A minibinder for an ABC-type transport auxiliary lipoprotein

The target was a protein from Gammaproteobacteria containing an ABC-type transport auxiliary lipoprotein component domain.

Target sequence: MKVAYLLLAVLLSGCASQTIEPSYYLLRSNEDLQSSELNPSKDFSMGNVVIASYMDQQGLLMETAEGKMRPARHNLWAEPVYEGVRNFLFVEIAQAKGEDLLPSRLSNSATVIDIRIDQLHGTRDGEAQLVAYWWLRRNGEVLSFYRFAESQALHAEGYAALVAAEETLLTQLAKKIAASLVDTDT

Its site lay mainly on β-strands, where aromatic side chains sat among charged ones. The binder was a 64-residue miniprotein.

Starting binder: DEELKVTVKDADGNELTMTVKKEKTKKGPKWSVVKAKTNIKDFEKNFDYIISVIEAVLKALDAQ

This is the structural model for those sequences.
């Protein structure tokens, strides 16, 4: 009977299942280090940042076929993606402008910047893609609006490389937003 | 780089003006928007329409 117990113990050992642990990702600005000593902007403030509804979920997004999106099951945003995008852009625009841009509810600035992210995902071609719009409001009126549509090749395979490429695109967007602020004096 | 000014007008008198430029990309030349303006009221309410006009213009330019 001792052999039967050993066979049963071996069978139970062989039934141990593997669990797949999720990986969690953050958008991290390279200039998200300590207390920037930027002066608050008197002319510009940050309004709303809105993301497309398909992005409002936890899995990192990849295009699997034309017009088909697949959220990753085991590679997830560590925080709501709209918060990560908003915070990343606030820091990067401030760094690119050289001024701290307060939320509009905390500022008397003449001009408010609103941002809409329409696409942020990986493509079938091994790239990240960002499509975004922003507009400048003064006294409730839109002065002008702008479009950003770019892709960035992934440095390597995998979701960490996807996030890094998305960070690169968001930095490029922030620089374009900051540059547009110079052009809007009338 | 050459910039073009494109104006689109609908039957309701809405106008959208965009400055576009042709950029070289890995996948060939592609038109991009530099800046846009519109007389459309309630910009945020009508944003999806405004985007659809921009995208239609870019698609038409890229098809040439």
């Amino acid at each position: 009977m001792k052999v039967a117990y050993l066979l049963l113990a071996v069978l139970l050992s062989g039934c141990a299942s593997q669990t797949i642990e999720p990986s969690y990702y953050l958008l991290r600005s390279n200039e998200d280090l300590q207390s920037s000593e930027l002066n608050p902007s008197k002319d510009f403030s940050m309004g709303n940042v809105v993301i497309a509804s398909y992005m409002d979920q936890q899995g990192l997004l990849m295009e699997t076929a034309e017009g088909k999106m697949r959220p990753a099951r085991h590679n997830l945003w560590a925080e709501p993606v709209y918060e990560g995008v908003r915070n990343f852009l606030f820091v990067e625009i401030a760094q690119a402008k050289g001024e701290d841009l307060l939320p509009s509810r905390l500022s008397n600035s003449a001009t408010v910047i609103d941002i809409r992210i329409d696409q942020l995902h990986g493509t079938r071609d091994g790239e990240a893609q960002l499509v975004a719009y922003w507009w400048l409001r003064r006294n409730g009126e839109v002065l002008s609006f702008y479009r950003f549509a770019e892709s960035q090749a992934l440095h390597a395979e995998g979701y960490a490389a996807l996030v890094a490429a998305e960070e690169t695109l968001l930095t490029q967007l922030a620089k374009k937003i900051a540059a547009s602020l110079v052009d809007t004096d009338t | 780089d050459e910039e073009l000014k494109v104006t689109v007008k609908d039957a309701d008198g809405n106008e959208l003006t965009m400055t576009v430029k042709k950029e070289k990309t890995k996948k060939g030349p592609k038109w991009s928007v530099v800046k846009a303006k519109t007389n459309i009221k309630d910009f945020e309410k009508n944003f999806d329409y405004i985007i659809s006009v921009i995208e239609a213009v870019l698609k038409a330019l890229d098809a040439q």

The binder's third strand ran alongside target residues S144 to R147, and its helix covered the target's R116, Y133, W135 and F145. Each round mutated the working design, the best binder so far, and was compared with it. All structures and binding effects were computed estimates that only experiments could confirm.

1. The first round introduced V34E+F43V. Strand residue V34 had grazed target Y146, and helix residue F43 had rested against target W135, V142 and F145. The variant was predicted to underperform the working design. E34 formed a backbone hydrogen bond with target R147 and V43 kept the same partners, but binder L16 and V33 lost their packing. Valine may have filled the hydrophobic patch less well, although either mutation could have been responsible.

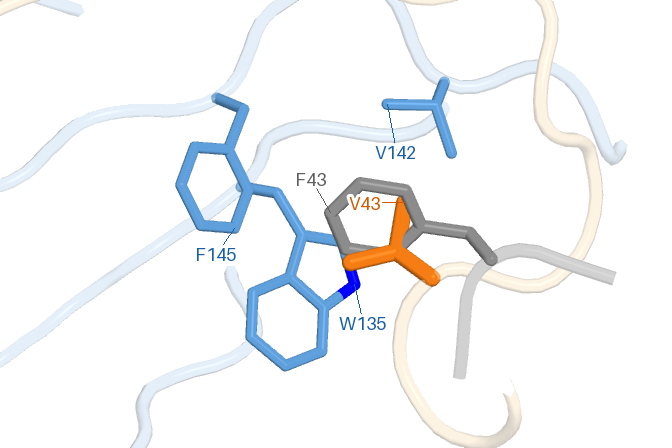
F43V beside target W135, V142 and F145, with the old side chain gray, the new one orange and target residues blue. Dashes in these pictures mark polar contacts in a single prediction; the text goes by what most predictions agree on, which may be fewer bonds.

2. L16Y+F47K replaced a strand leucine touching target F145 and a helix phenylalanine touching target R116, Y133 and W135. The predicted consequence for complex formation was a loss. Y16 made no lasting contact, and K47 retained only W135. Lost hydrophobic contact or a positive charge near R116 could explain the result.

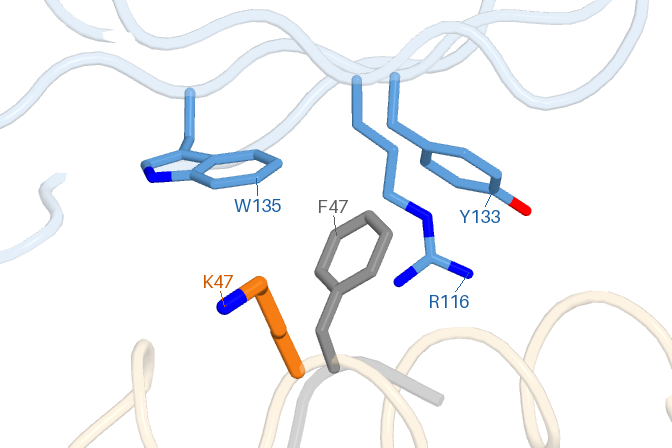
F47K with target R116, Y133 and W135.

3. V33A+F43L altered the strand valine lying against target R147 and the phenylalanine on target W135, V142 and F145. Predicted binding decreased sharply. The complex could not be modelled reliably, so the new contacts were unknown. Shrinking both side chains may have removed too much nonpolar surface.

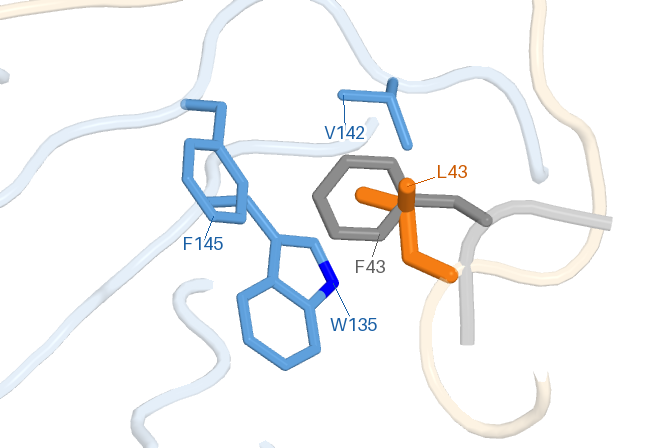
F43L with target W135, V142 and F145.

4. K35E+F47V changed a strand lysine resting on target S144 and Y146, along with the phenylalanine on target R116, Y133 and W135. Given these mutations, the binder was expected to bind about as before. E35 hydrogen-bonded to S144 and Y146, and V47 touched W135 and target F145, while binder L16, K37 and T38 lost contacts. Gains and losses may have cancelled.

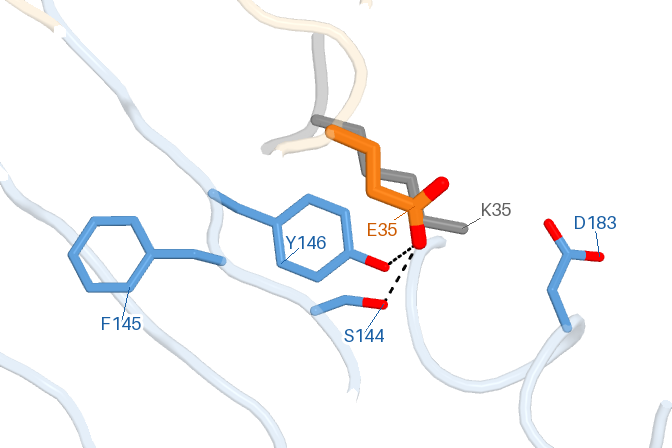
K35E with target S144, F145, Y146 and D183.

5. A36L enlarged a strand alanine that touched target F145 and shared a backbone hydrogen bond with it. The computed verdict was severe impairment. No trustworthy arrangement of the complex emerged. Where the two backbones met so closely, there was probably no room for leucine.

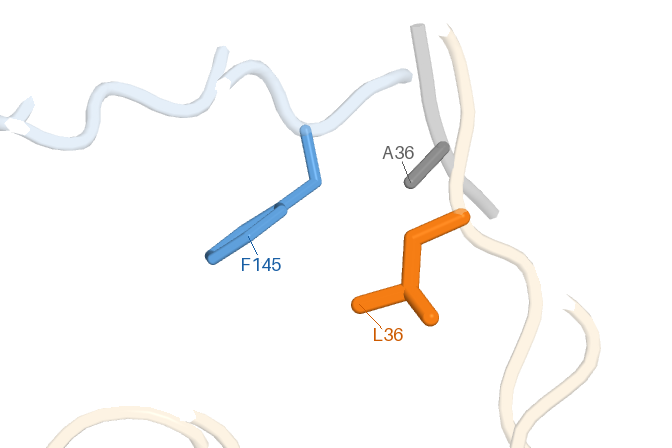
A36L with target F145.

6. E3I+F47L combined a change on the first strand, which made no lasting target contact there, with another replacement of the phenylalanine on target R116, Y133 and W135. The variant outperformed the working design in the prediction and took its place. I3 stayed off the interface, L47 lay against W135, and binder I51 reached R116. Leucine may have suited the space better, but that I51 contact had also appeared in rounds 2 and 4, and E3I might have helped the fold.

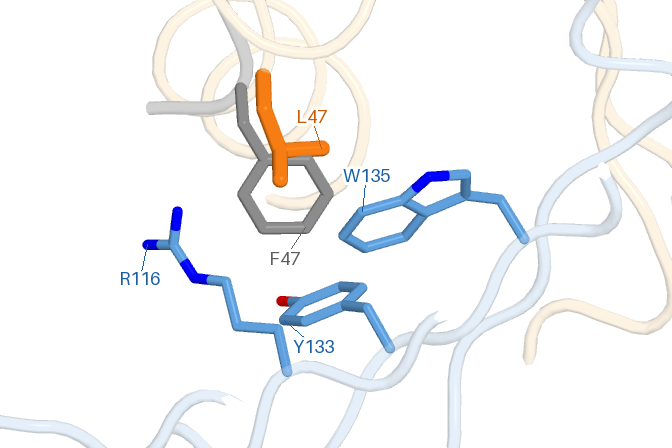
F47L with target R116, Y133 and W135.

7. I51D+I54Y replaced helix isoleucines, I51 against target R116 and Y133 and I54 against target F145. The modelled effect on complex formation was a large loss, and the binder could not be placed with any certainty. Burying a carboxylate, crowding F145 with tyrosine, or both may have been responsible.

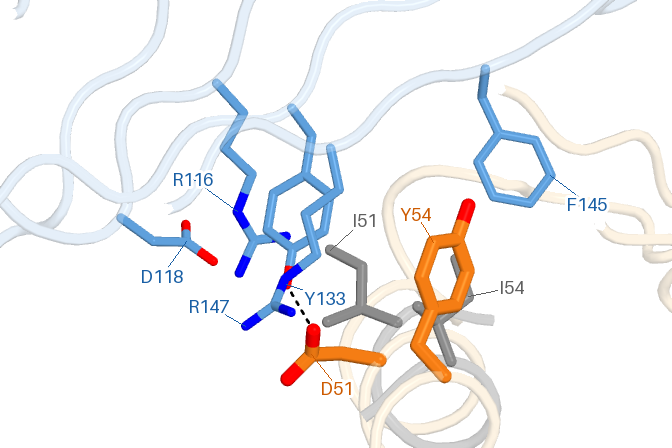
I51D+I54Y with target R116, D118, Y133, F145 and R147.

8. V33Q+I51N put amides in place of the valine on target R147 and the isoleucine on target R116 and Y133. Computed binding fell steeply. Q33 touched target Y146 and R147 and hydrogen-bonded to the F145 backbone, but N51 kept only Y133, and binder E55 lost its hydrogen bond to that tyrosine. The new polar contact apparently could not repay the loss of hydrophobic packing.

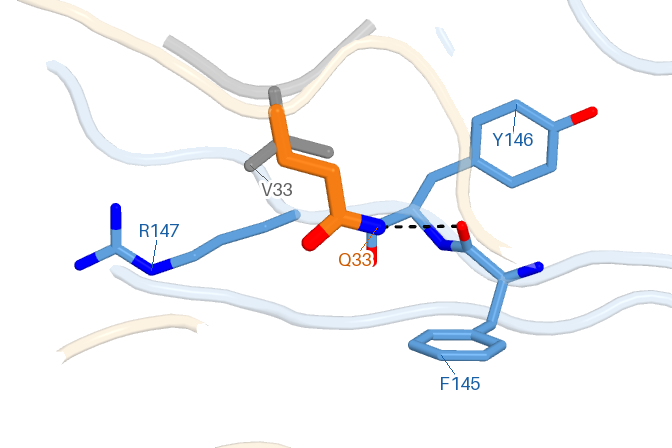
V33Q with target F145, Y146 and R147.

9. K27H changed a loop lysine that formed a salt bridge with target E127. With histidine there, the binder was predicted to bind much as before, and the mutation was not kept. H27 hydrogen-bonded to E127 while binder K26 took up the salt bridge, plausibly compensating.

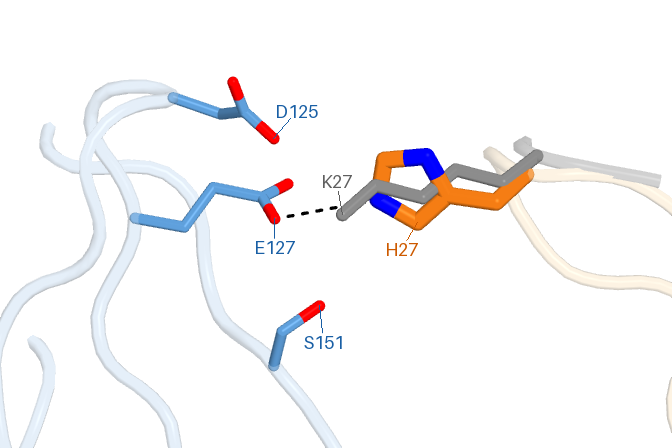
K27H with target D125, E127 and S151.

10. I51L exchanged the isoleucine against target R116 and Y133 for its isomer. The predicted verdict was impairment. L51 had the same partners, so the contacts offered no explanation, though the position of the branch may have mattered for a close fit.

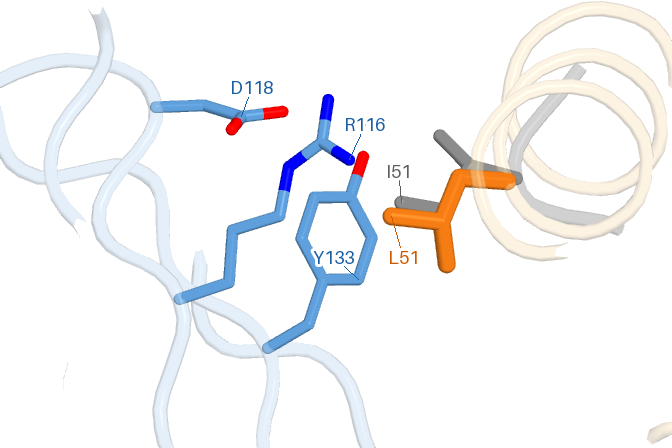
I51L with target R116, D118 and Y133.

11. I54T placed a smaller, more polar residue where the helix met target F145. The variant was computed to outperform the working design and was carried forward. T54 still touched F145, and binder E55 now also lay against target R147. Less bulk may have let the helix settle closer, consistent with the loss seen when tyrosine was tried here alongside I51D.

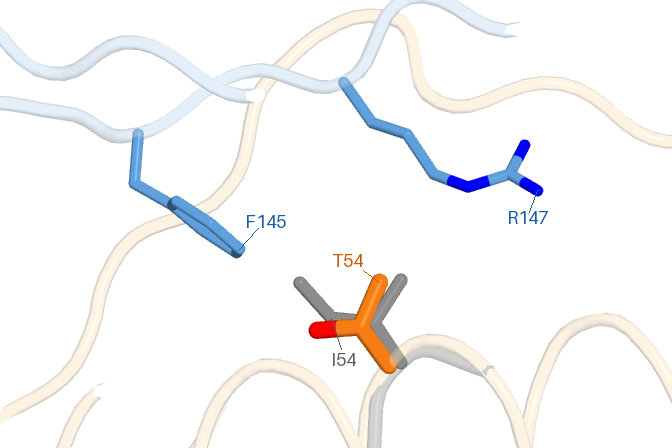
I54T with target F145 and R147.

12. K27H was applied to the updated working design, again replacing the lysine paired with target E127. It made no appreciable difference to predicted complex formation. H27 hydrogen-bonded to E127 and binder K26 supplied a salt bridge, while binder K30 lost its bridge to target E150. These exposed charge pairs seemed readily traded.

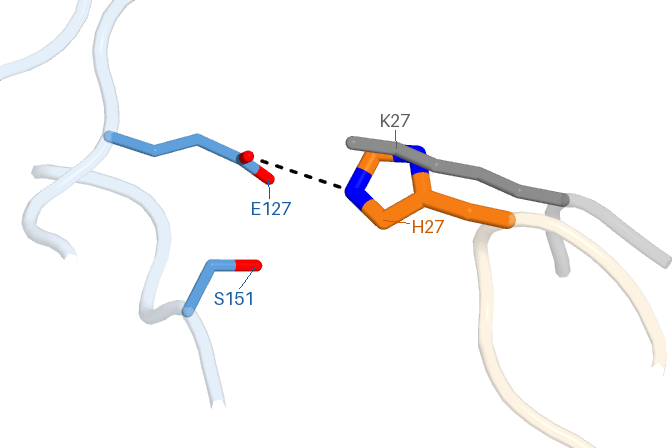
K27H with target E127 and S151.

13. K30M+E55R changed two charged residues. Strand residue K30 had bonded to target E150 and the A149 backbone, while helix residue E55 had hydrogen-bonded to target Y133 and formed a salt bridge with target R147. Modelled binding decreased. M30 had no persistent partner, and R55 only brushed Y133 and R147. Repulsion between the arginines was a likely contributor, though it was not tested alone.

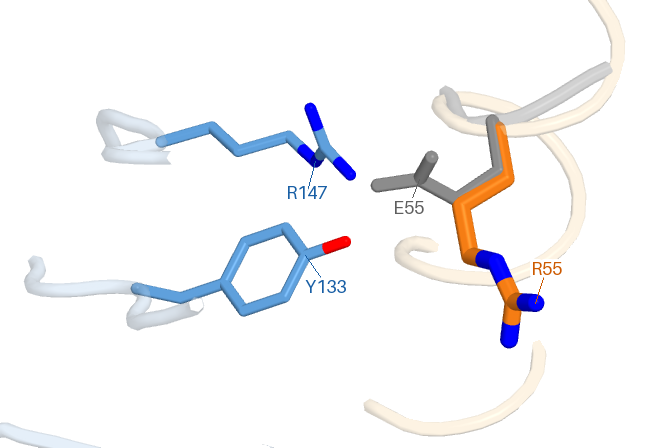
E55R with target Y133 and R147.

14. K27N+E44K replaced the lysine paired with target E127 and a helix glutamate lying near the like-charged target D114. So altered, the binder was expected to bind far worse. It adopted a different pose, with N27 unengaged and K44 touching target N87 and hydrogen-bonding to the backbone of target L27. The charge reversal thus gave no pairing with D114, and the cause of the move was unclear.

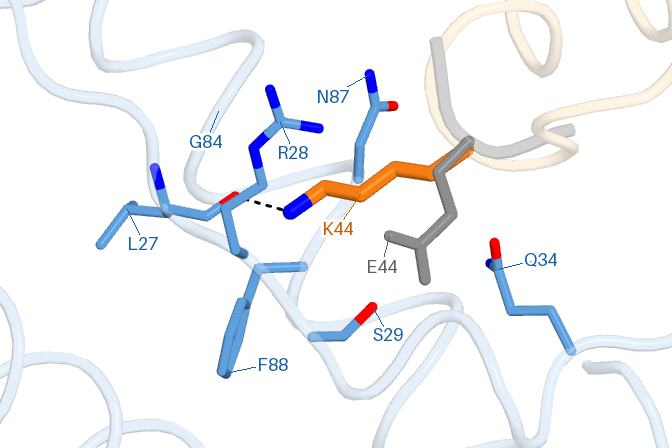
E44K with target L27, R28, S29, Q34, G84, N87 and F88, the earlier binder superimposed on the new model.

15. K35Q+A36G altered strand neighbours, the lysine on target S144 and Y146 and the alanine that touched and backbone-bonded to target F145. The computed verdict was improvement, and both mutations entered the working design. Q35 kept its partners and added a hydrogen bond to Y146, G36 preserved the backbone bond, and binder T54 reached target Y133. The amide bond, a closer approach permitted by glycine, or both may have helped.

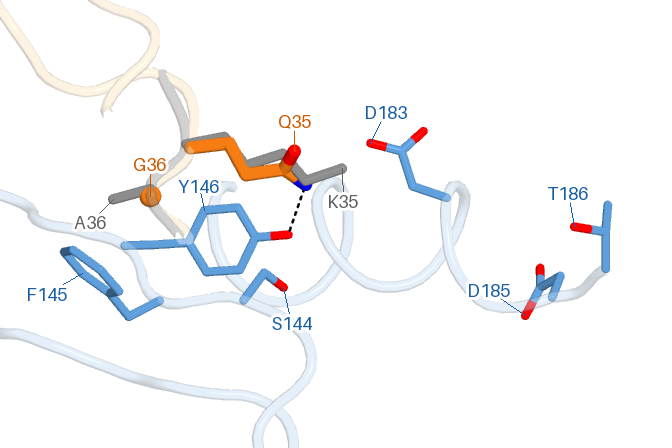
K35Q+A36G with target S144, F145, Y146, D183, D185 and T186.

16. K21E reversed a charge on the second strand that had no regular target partner. The variant was predicted to perform like the working design and was not retained. E21 also stayed clear of the target, which probably explained the tolerance. Binder K30 regained target E150 and binder E44 touched target W135, without evident benefit.

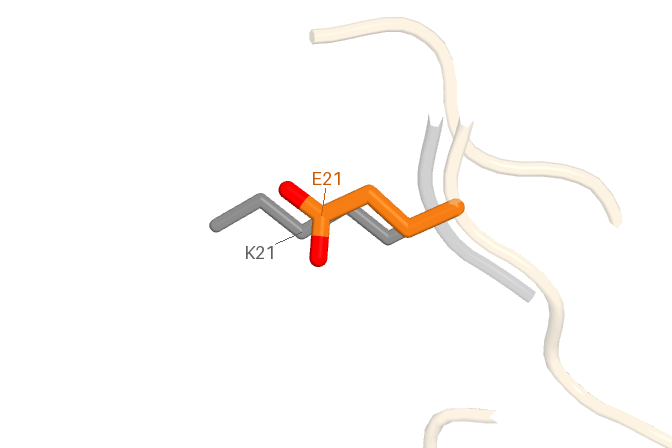
K21E, with no target residue near enough to be drawn.

17. E15T+K27H changed a second-strand glutamate without a lasting target contact and the loop lysine paired with target E127. Predicted complex formation was essentially unchanged, and the working design stood. T15 remained unengaged and H27 hydrogen-bonded to E127, suggesting again that histidine could stand in for lysine.

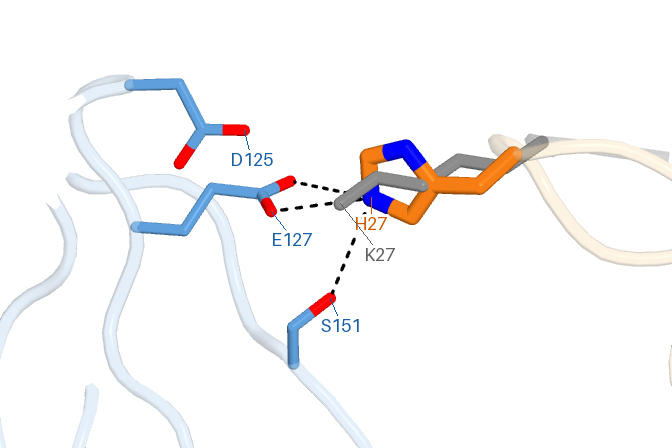
K27H with target D125, E127 and S151.

The best design overall came from round 15 and carried E3I+K35Q+A36G+F47L+I54T. It was predicted to bind far better than the starting binder, and its interface was modelled with confidence.

Final binder: DEILKVTVKDADGNELTMTVKKEKTKKGPKWSVVQGKTNIKDFEKNLDYIISVTEAVLKALDAQ

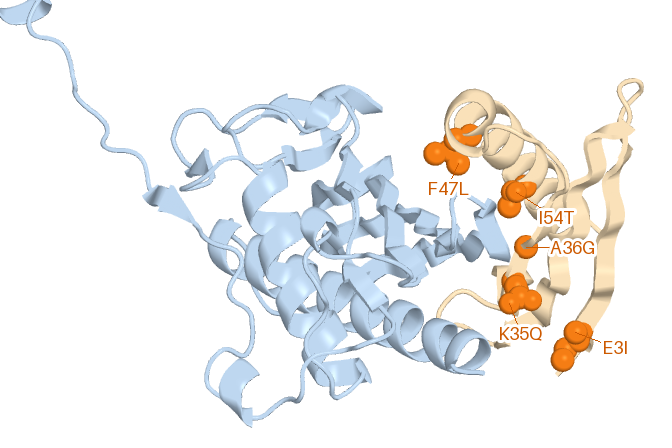
The whole final complex, with the target pale blue, the binder pale orange and side chains that differ from the start as orange spheres.

The predictions favored a binder strand bonded to the backbone of target F145, with a very small residue at binder position 36, glutamine at 35 beside target Y146, and valine at 33 against target R147. On the binder helix they favored phenylalanine at 43 and leucine at 47 over target W135, isoleucine at 51 against target R116 and Y133, and the compact threonine at 54. Acidic residues at 48 and 55 complemented target R116 and R147. Only the preferences at 36, 51 and 54 were supported by single mutations; the others rested on paired changes or on contacts alone.

The predictions disfavored bulk at binder position 36 and even leucine at 51. Less certainly, they argued against polar residues at 33 and 51, smaller ones at 33 and 43, tyrosine at 54, and positive charges at 44, 47 and 55. Peripheral positions such as 15, 21 and 27 tolerated some substitutions without a predicted gain.